Binder replacements in a nanobody against an ArnR1-like winged helix-turn-helix protein

The target was an ArnR1-like winged helix-turn-helix domain-containing protein from Methanomethylovorans, possibly just one domain of it.

Target sequence: MVETDDLDDLIMTKPGPREAKKMEHDMLNRAASNPVRRKLIQEIGIYGASKDELLKNLALQETAFKFQIDYLLHQELVKEEEGKYRLTDKGLEILEMHR

Starting nanobody: QVQLQESGGGLVQPGGSLRLSCAASGFTLYDHAMYWVRQAPEKGLEWVSTIADHVDLKYYKDSVKGRFTVSRDNAKNTLYLQMNSLKPEDAAQYYCAKNEDDGGFALPGGLNFDYRGQGTQVTVSS

The site was mostly helical and took in two stretches of the target, one around Arg30, Asn34 and Arg37, the other running from Gln61 past Phe67 and Tyr71 to Gln75. All structures and binding changes described here were computed, and none was observed in an experiment. Numbering is sequential along each chain and follows no antibody scheme.

At the start, the binder's CDR2 loop supplied most of the contacts, while CDR3 lay against target Asn34, Pro35, Thr63 and Ala64. Each variant was made from the best design so far.

The first variant, D53E/H54L/V55Y/F105T, came out far behind the starting design in the prediction. Binder Asp53 had formed a salt bridge with target Arg37, and His54 had rested on target Arg30. Binder Val55 had sat against target Tyr71, His74 and Gln75, and Phe105 against target Thr63 and Ala64. The variant could not be placed reliably on the target, and no single replacement could be blamed.

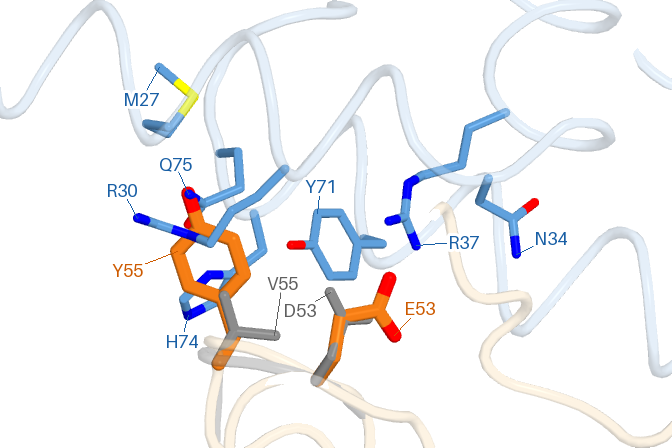
D53E and V55Y overlaid on the earlier pose near target Arg37, Tyr71 and His74, with old side chains gray, new ones orange and target residues blue. Here and below, any dashes link polar atoms that lie close in one sampled model; the text counts only contacts that most of the models share.

H54Y alone improved predicted binding. This CDR2 position leaned on target Arg30 both before and after. The larger tyrosine ring may have offered a better surface for the arginine's long chain and flat, charged end. H54Y was carried forward.

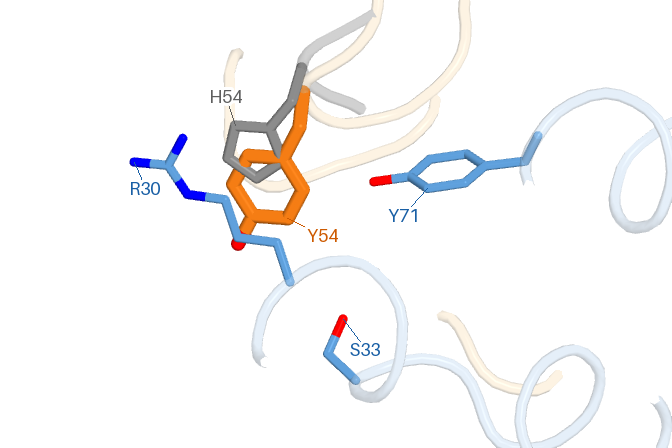
H54Y with target Arg30, Ser33 and Tyr71.

With G103D in CDR3, predicted binding was essentially unchanged. The glycine had only grazed target Asn34, Pro35 and Val36, whereas the aspartate formed a salt bridge with target Lys39. An ion pair often barely repays the cost of stripping water from its charges, which may have applied here. The replacement was not kept.

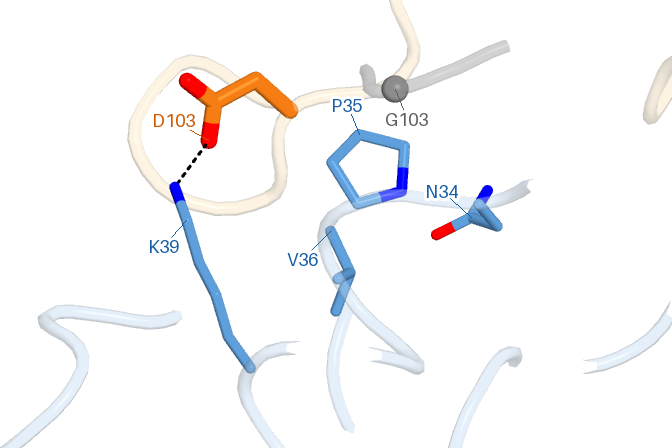
G103D with target Asn34, Pro35, Val36 and Lys39.

Y59I in CDR2 was expected to reduce affinity. The tyrosine had lain along target Lys66, Phe67 and Asp70 and hydrogen-bonded to Asp70. Isoleucine, shorter and without a hydroxyl, retained only Phe67. The binder also shifted, bringing its Ala52 onto target Phe67 but taking its Leu57 off target His74. The tyrosine's reach and polar tip probably both mattered.

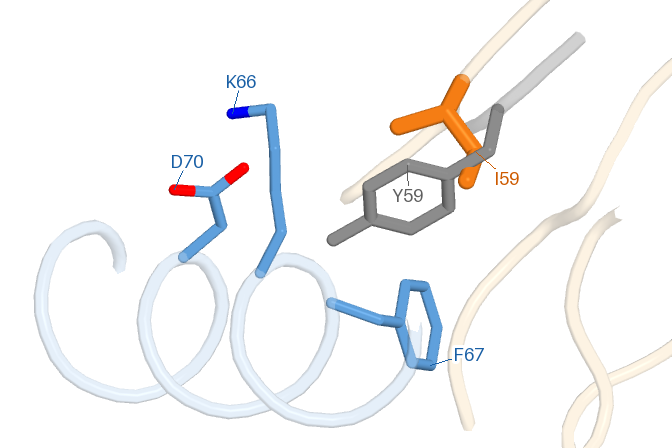
Y59I with target Lys66, Phe67 and Asp70.

The modelled interface deteriorated with Y54H/L107G. The restored histidine touched target Arg30 and even hydrogen-bonded to it, while CDR3 position 107 had no lasting target contact as leucine or glycine. The pose moved, and binder Ala52 met target Phe67. Losing the previously favorable tyrosine was a plausible cause, although a more flexible CDR3 could have contributed.

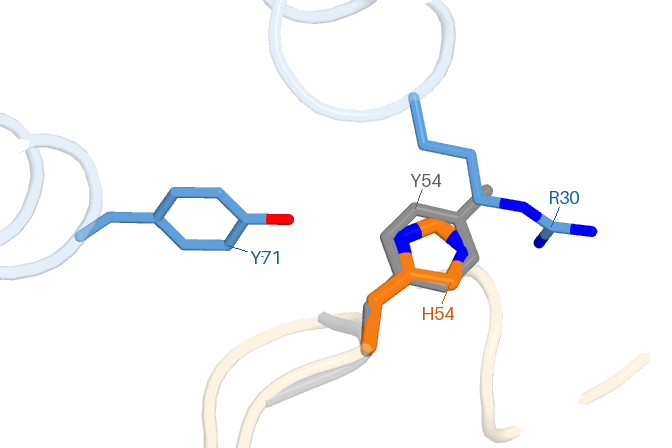
Y54H near target Arg30 and Tyr71, with the old binder overlaid on the new pose.

D53E by itself came out about level with the best design so far in the prediction. Either acid formed the salt bridge with target Arg37, so the extra methylene apparently added little in this setting. The design carrying only H54Y remained the reference.

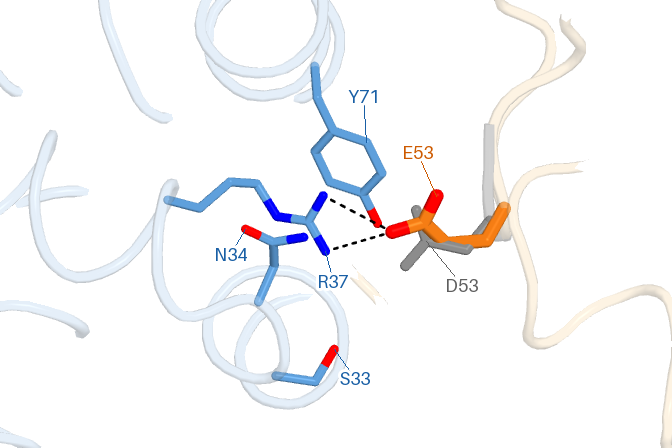
D53E with target Ser33, Asn34, Arg37 and Tyr71.

D53E/G103D/L107A/P108F was predicted to stabilize the complex. In a shifted pose, binder Glu53 kept the bridge to target Arg37 and also lay against target Tyr71. In CDR3, Ala107 reached target Phe67, where the leucine had held no stable contact, and Phe108 exchanged the proline's contact with target Gln61 for Thr63 and Lys66. Binder Asp103 merely brushed target Val36, while binder Ala33 and Ala52 settled onto Phe67.

Since D53E and G103D had each been neutral alone, the replacements at 107 and 108 may have reseated the binder, but their shares could not be separated. All four were carried forward.

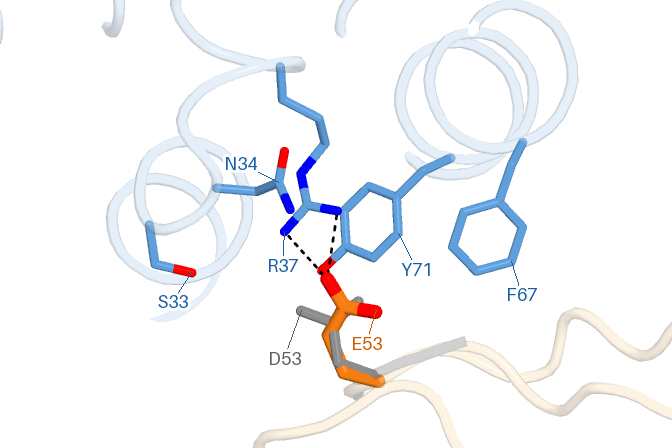
D53E with target Asn34, Arg37, Phe67 and Tyr71.

E53R sharply reduced predicted binding. The glutamate had paired with target Arg37 and touched Tyr71, and with arginine there was no dependable binding pose. The likely reason was that a longer, positive side chain both removed the salt bridge and faced a like charge.

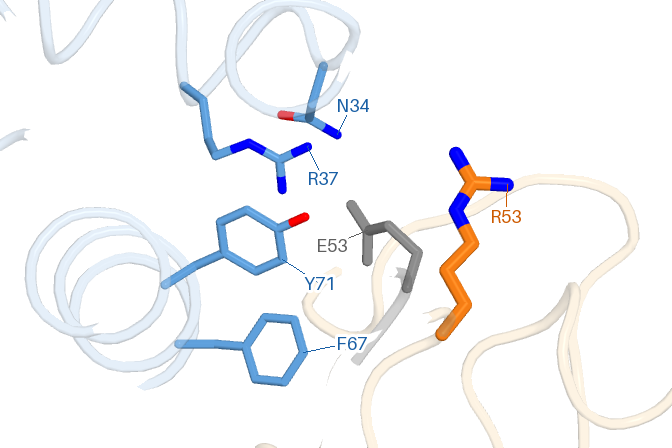
E53R with target Asn34, Arg37, Phe67 and Tyr71.

Y54D/V55M/G104L/F108E was predicted to destabilize the complex severely. Acids replaced two binder rings, Tyr54 on target Arg30 and Phe108 on target Thr63 and Lys66. Bulk was added at binder Val55, beside target Tyr71, His74 and Gln75, and at Gly104, which had skimmed target Ala64. No credible pose emerged, so lost packing and crowding were only possible explanations.

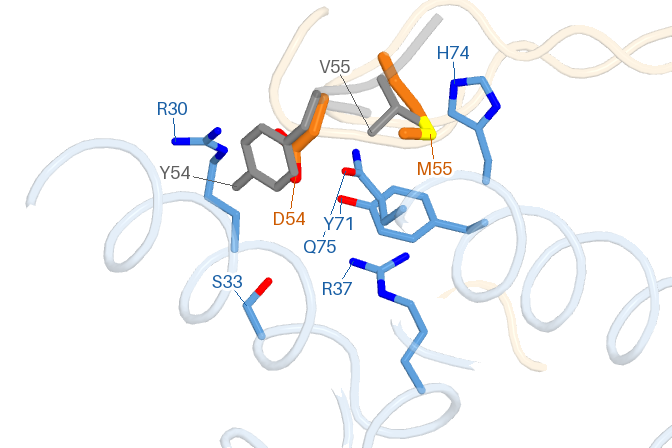
V55M and Y54D with target Arg30, Tyr71, His74 and Gln75.

V55I/A107D came out behind in the prediction. Isoleucine kept the valine's contacts with target Tyr71, His74 and Gln75, but aspartate lost the alanine's contact with target Phe67. Target Lys66 also lost binder Phe108 and met binder Tyr59 instead. A carboxylate is a poor partner for a phenyl face, making A107D the likelier cause, though it was not tested alone.

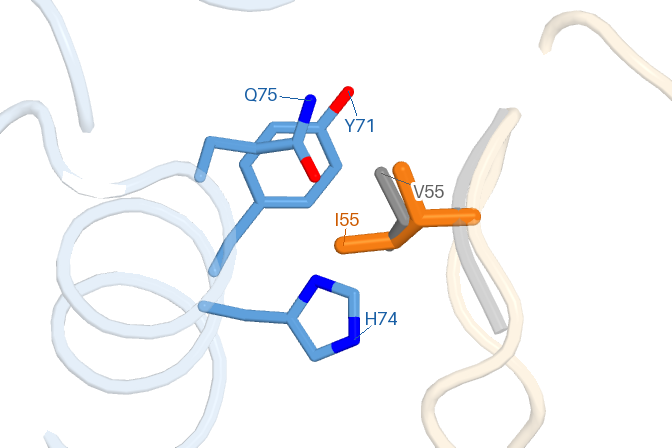
V55I with target Tyr71, His74 and Gln75.

The CDR2 variant E53Y/D56Y/L57Y/Y59H was expected to reduce affinity greatly. It removed the acid facing target Arg37 and the tyrosine bonded to target Asp70. It also put large rings in place of binder Leu57, which had fitted against target Asp70, Tyr71 and His74, and binder Asp56, at the fringe of His74. The pose was too uncertain to read new contacts, but the result was consistent with a need for an acid at 53.

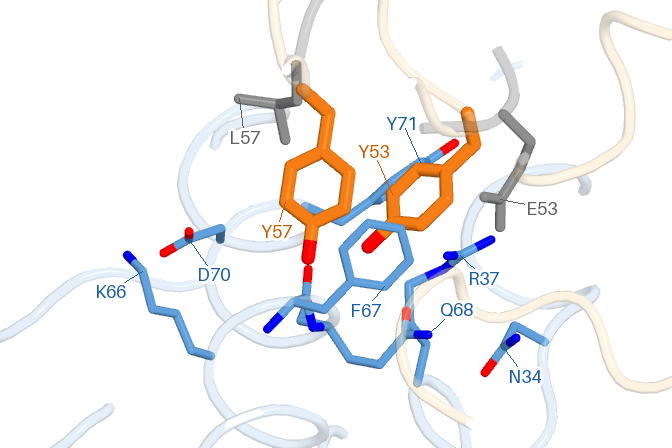
L57Y and E53Y overlaid on the earlier pose near target Arg37, Phe67, Asp70 and Tyr71.

The reversion E53D reduced predicted binding. Aspartate still bridged to target Arg37, but a backbone hydrogen bond with target Tyr71 took the place of the glutamate's packing against that residue. The two acids had been interchangeable earlier, which suggested that the longer one paid off only alongside the altered CDR3 and shifted pose. Glu53 stayed.

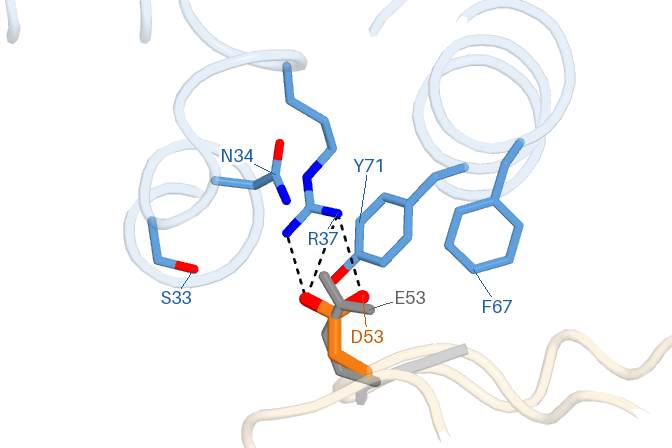
E53D with target Asn34, Arg37, Phe67 and Tyr71.

With Y30V/L57D/G104E/F105H, the modelled interface deteriorated badly. Binder Tyr30 in CDR1 had both rested on and hydrogen-bonded to target Arg30, while binder Gly104 and Phe105 had made only glancing contact with target Ala64. L57D put a negative charge where leucine had lain against target Asp70. Repulsion and lost packing were reasonable suspects, but there was no trustworthy pose to check them against.

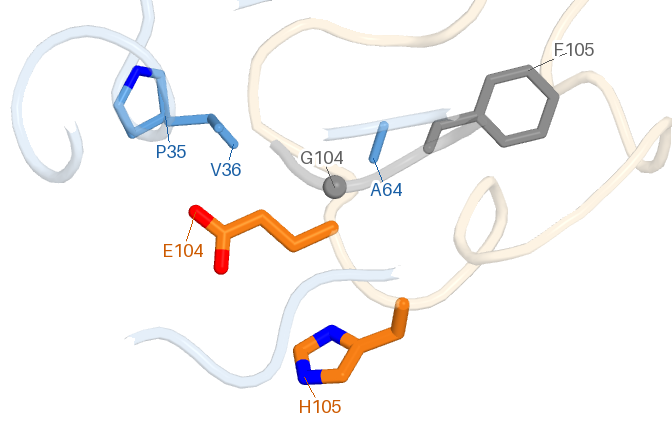
G104E and F105H overlaid on the earlier pose near target Pro35, Val36 and Ala64.

A52I/A107L fell far behind in the prediction. Both binder alanines had sat directly against target Phe67, and enlarging them together left no convincing pose, probably through crowding. Leucine at 107 had been tolerated in earlier designs, so the trouble may have come from Ile52 or from leucine in the altered CDR3.

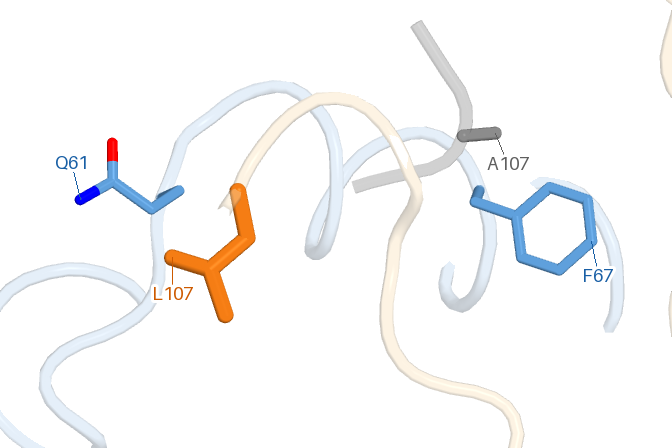
A107L overlaid on the earlier pose near target Gln61 and Phe67.

D103L/F105V was expected to enhance affinity greatly. Binder Asp103 and Phe105 had hardly engaged target Val36 and Ala64, respectively. Now Leu103 nestled against Val36 and made a backbone hydrogen bond with target Gln68, while Val105 met target Gln61 and made one with target Thr63. Binder Asp102 also gained a backbone hydrogen bond with Gln68.

A nonpolar partner for Val36 and less bulk at 105 may together have let the loop lie close enough for its backbone to take part. Neither replacement was tested alone, and both were carried forward.

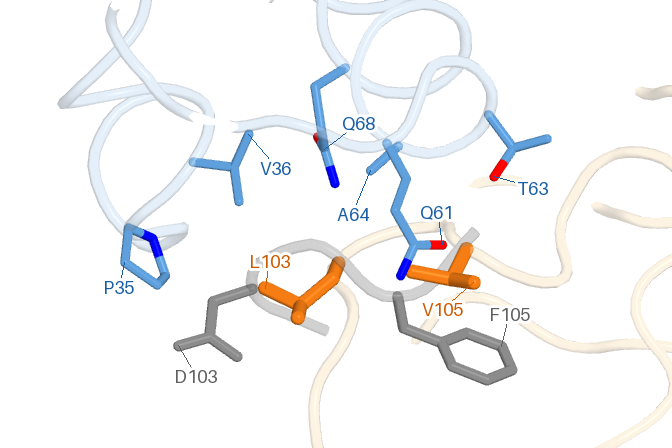
D103L and F105V with target Val36, Gln61, Thr63 and Gln68.

L57I/Y59R/L103Y/F108Y was predicted to destabilize the complex strongly. Binder Arg59 gained a salt bridge with target Asp70, but Ile57 lacked the leucine's contact with that residue. Binder Tyr103 lay on target Pro35, giving up Val36 and Gln68, and binder Tyr108 only grazed target Gln61, whereas phenylalanine had covered Thr63, Lys66 and Phe67. As the pose shifted, binder Glu53, Asp102 and Val105 lost contacts with target Tyr71, Gln68 and Gln61, respectively. The new ion pair apparently could not offset such widespread losses.

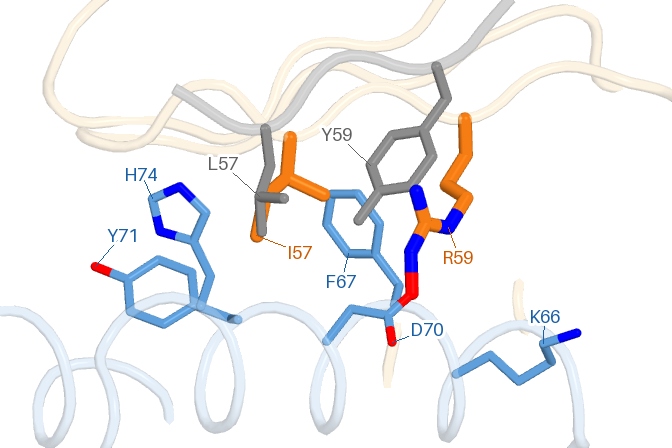
L57I and Y59R with target Lys66, Phe67, Asp70, Tyr71 and His74.

The best design overall carried D53E/H54Y/G103L/F105V/L107A/P108F. It came out far ahead of the starting nanobody in the prediction, with a confidently modelled interface.

Final sequence: QVQLQESGGGLVQPGGSLRLSCAASGFTLYDHAMYWVRQAPEKGLEWVSTIAEYVDLKYYKDSVKGRFTVSRDNAKNTLYLQMNSLKPEDAAQYYCAKNEDDLGVAAFGGLNFDYRGQGTQVTVSS

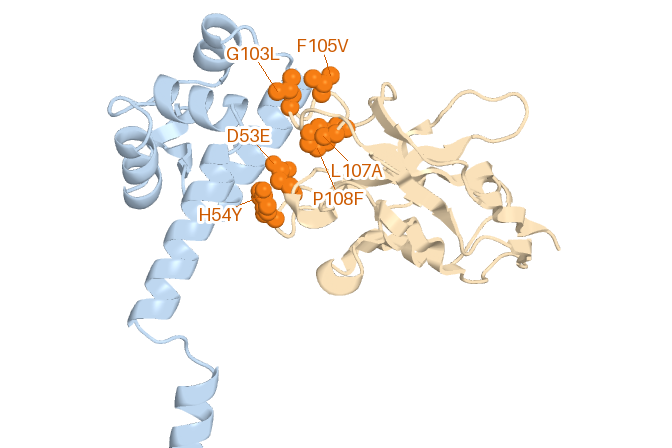
The whole final complex, with the target pale blue, the binder pale orange and side chains that differ from the start as orange spheres.

For this target, the predictions favored a binder that surrounded target Phe67 with small side chains (Ala33, Thr50, Ala52 and Ala107) and the rings of Tyr59 and Phe108, with Tyr59 also hydrogen-bonding to target Asp70. They favored an acid at binder position 53 for target Arg37, preferably glutamate once CDR3 had changed, and tyrosines at 30 and 54 against target Arg30. Aliphatic Val55 and Leu57 of the binder covered the helix around target Tyr71. In CDR3, the preferred pair was leucine at 103 and valine at 105, with backbone hydrogen bonds tying the loop to target Asn34, Thr63 and Gln68.

The clearest things to avoid were a positive charge at binder position 53 and trading Tyr59 for a shorter aliphatic residue. Combined replacements also argued, less directly, against enlarging 52 and 107 together and against acids at the packing positions 54, 57, 107 and 108. Variants that added a new salt bridge brought no predicted gain, and close packing around the existing bridge to target Arg37 appeared to matter more.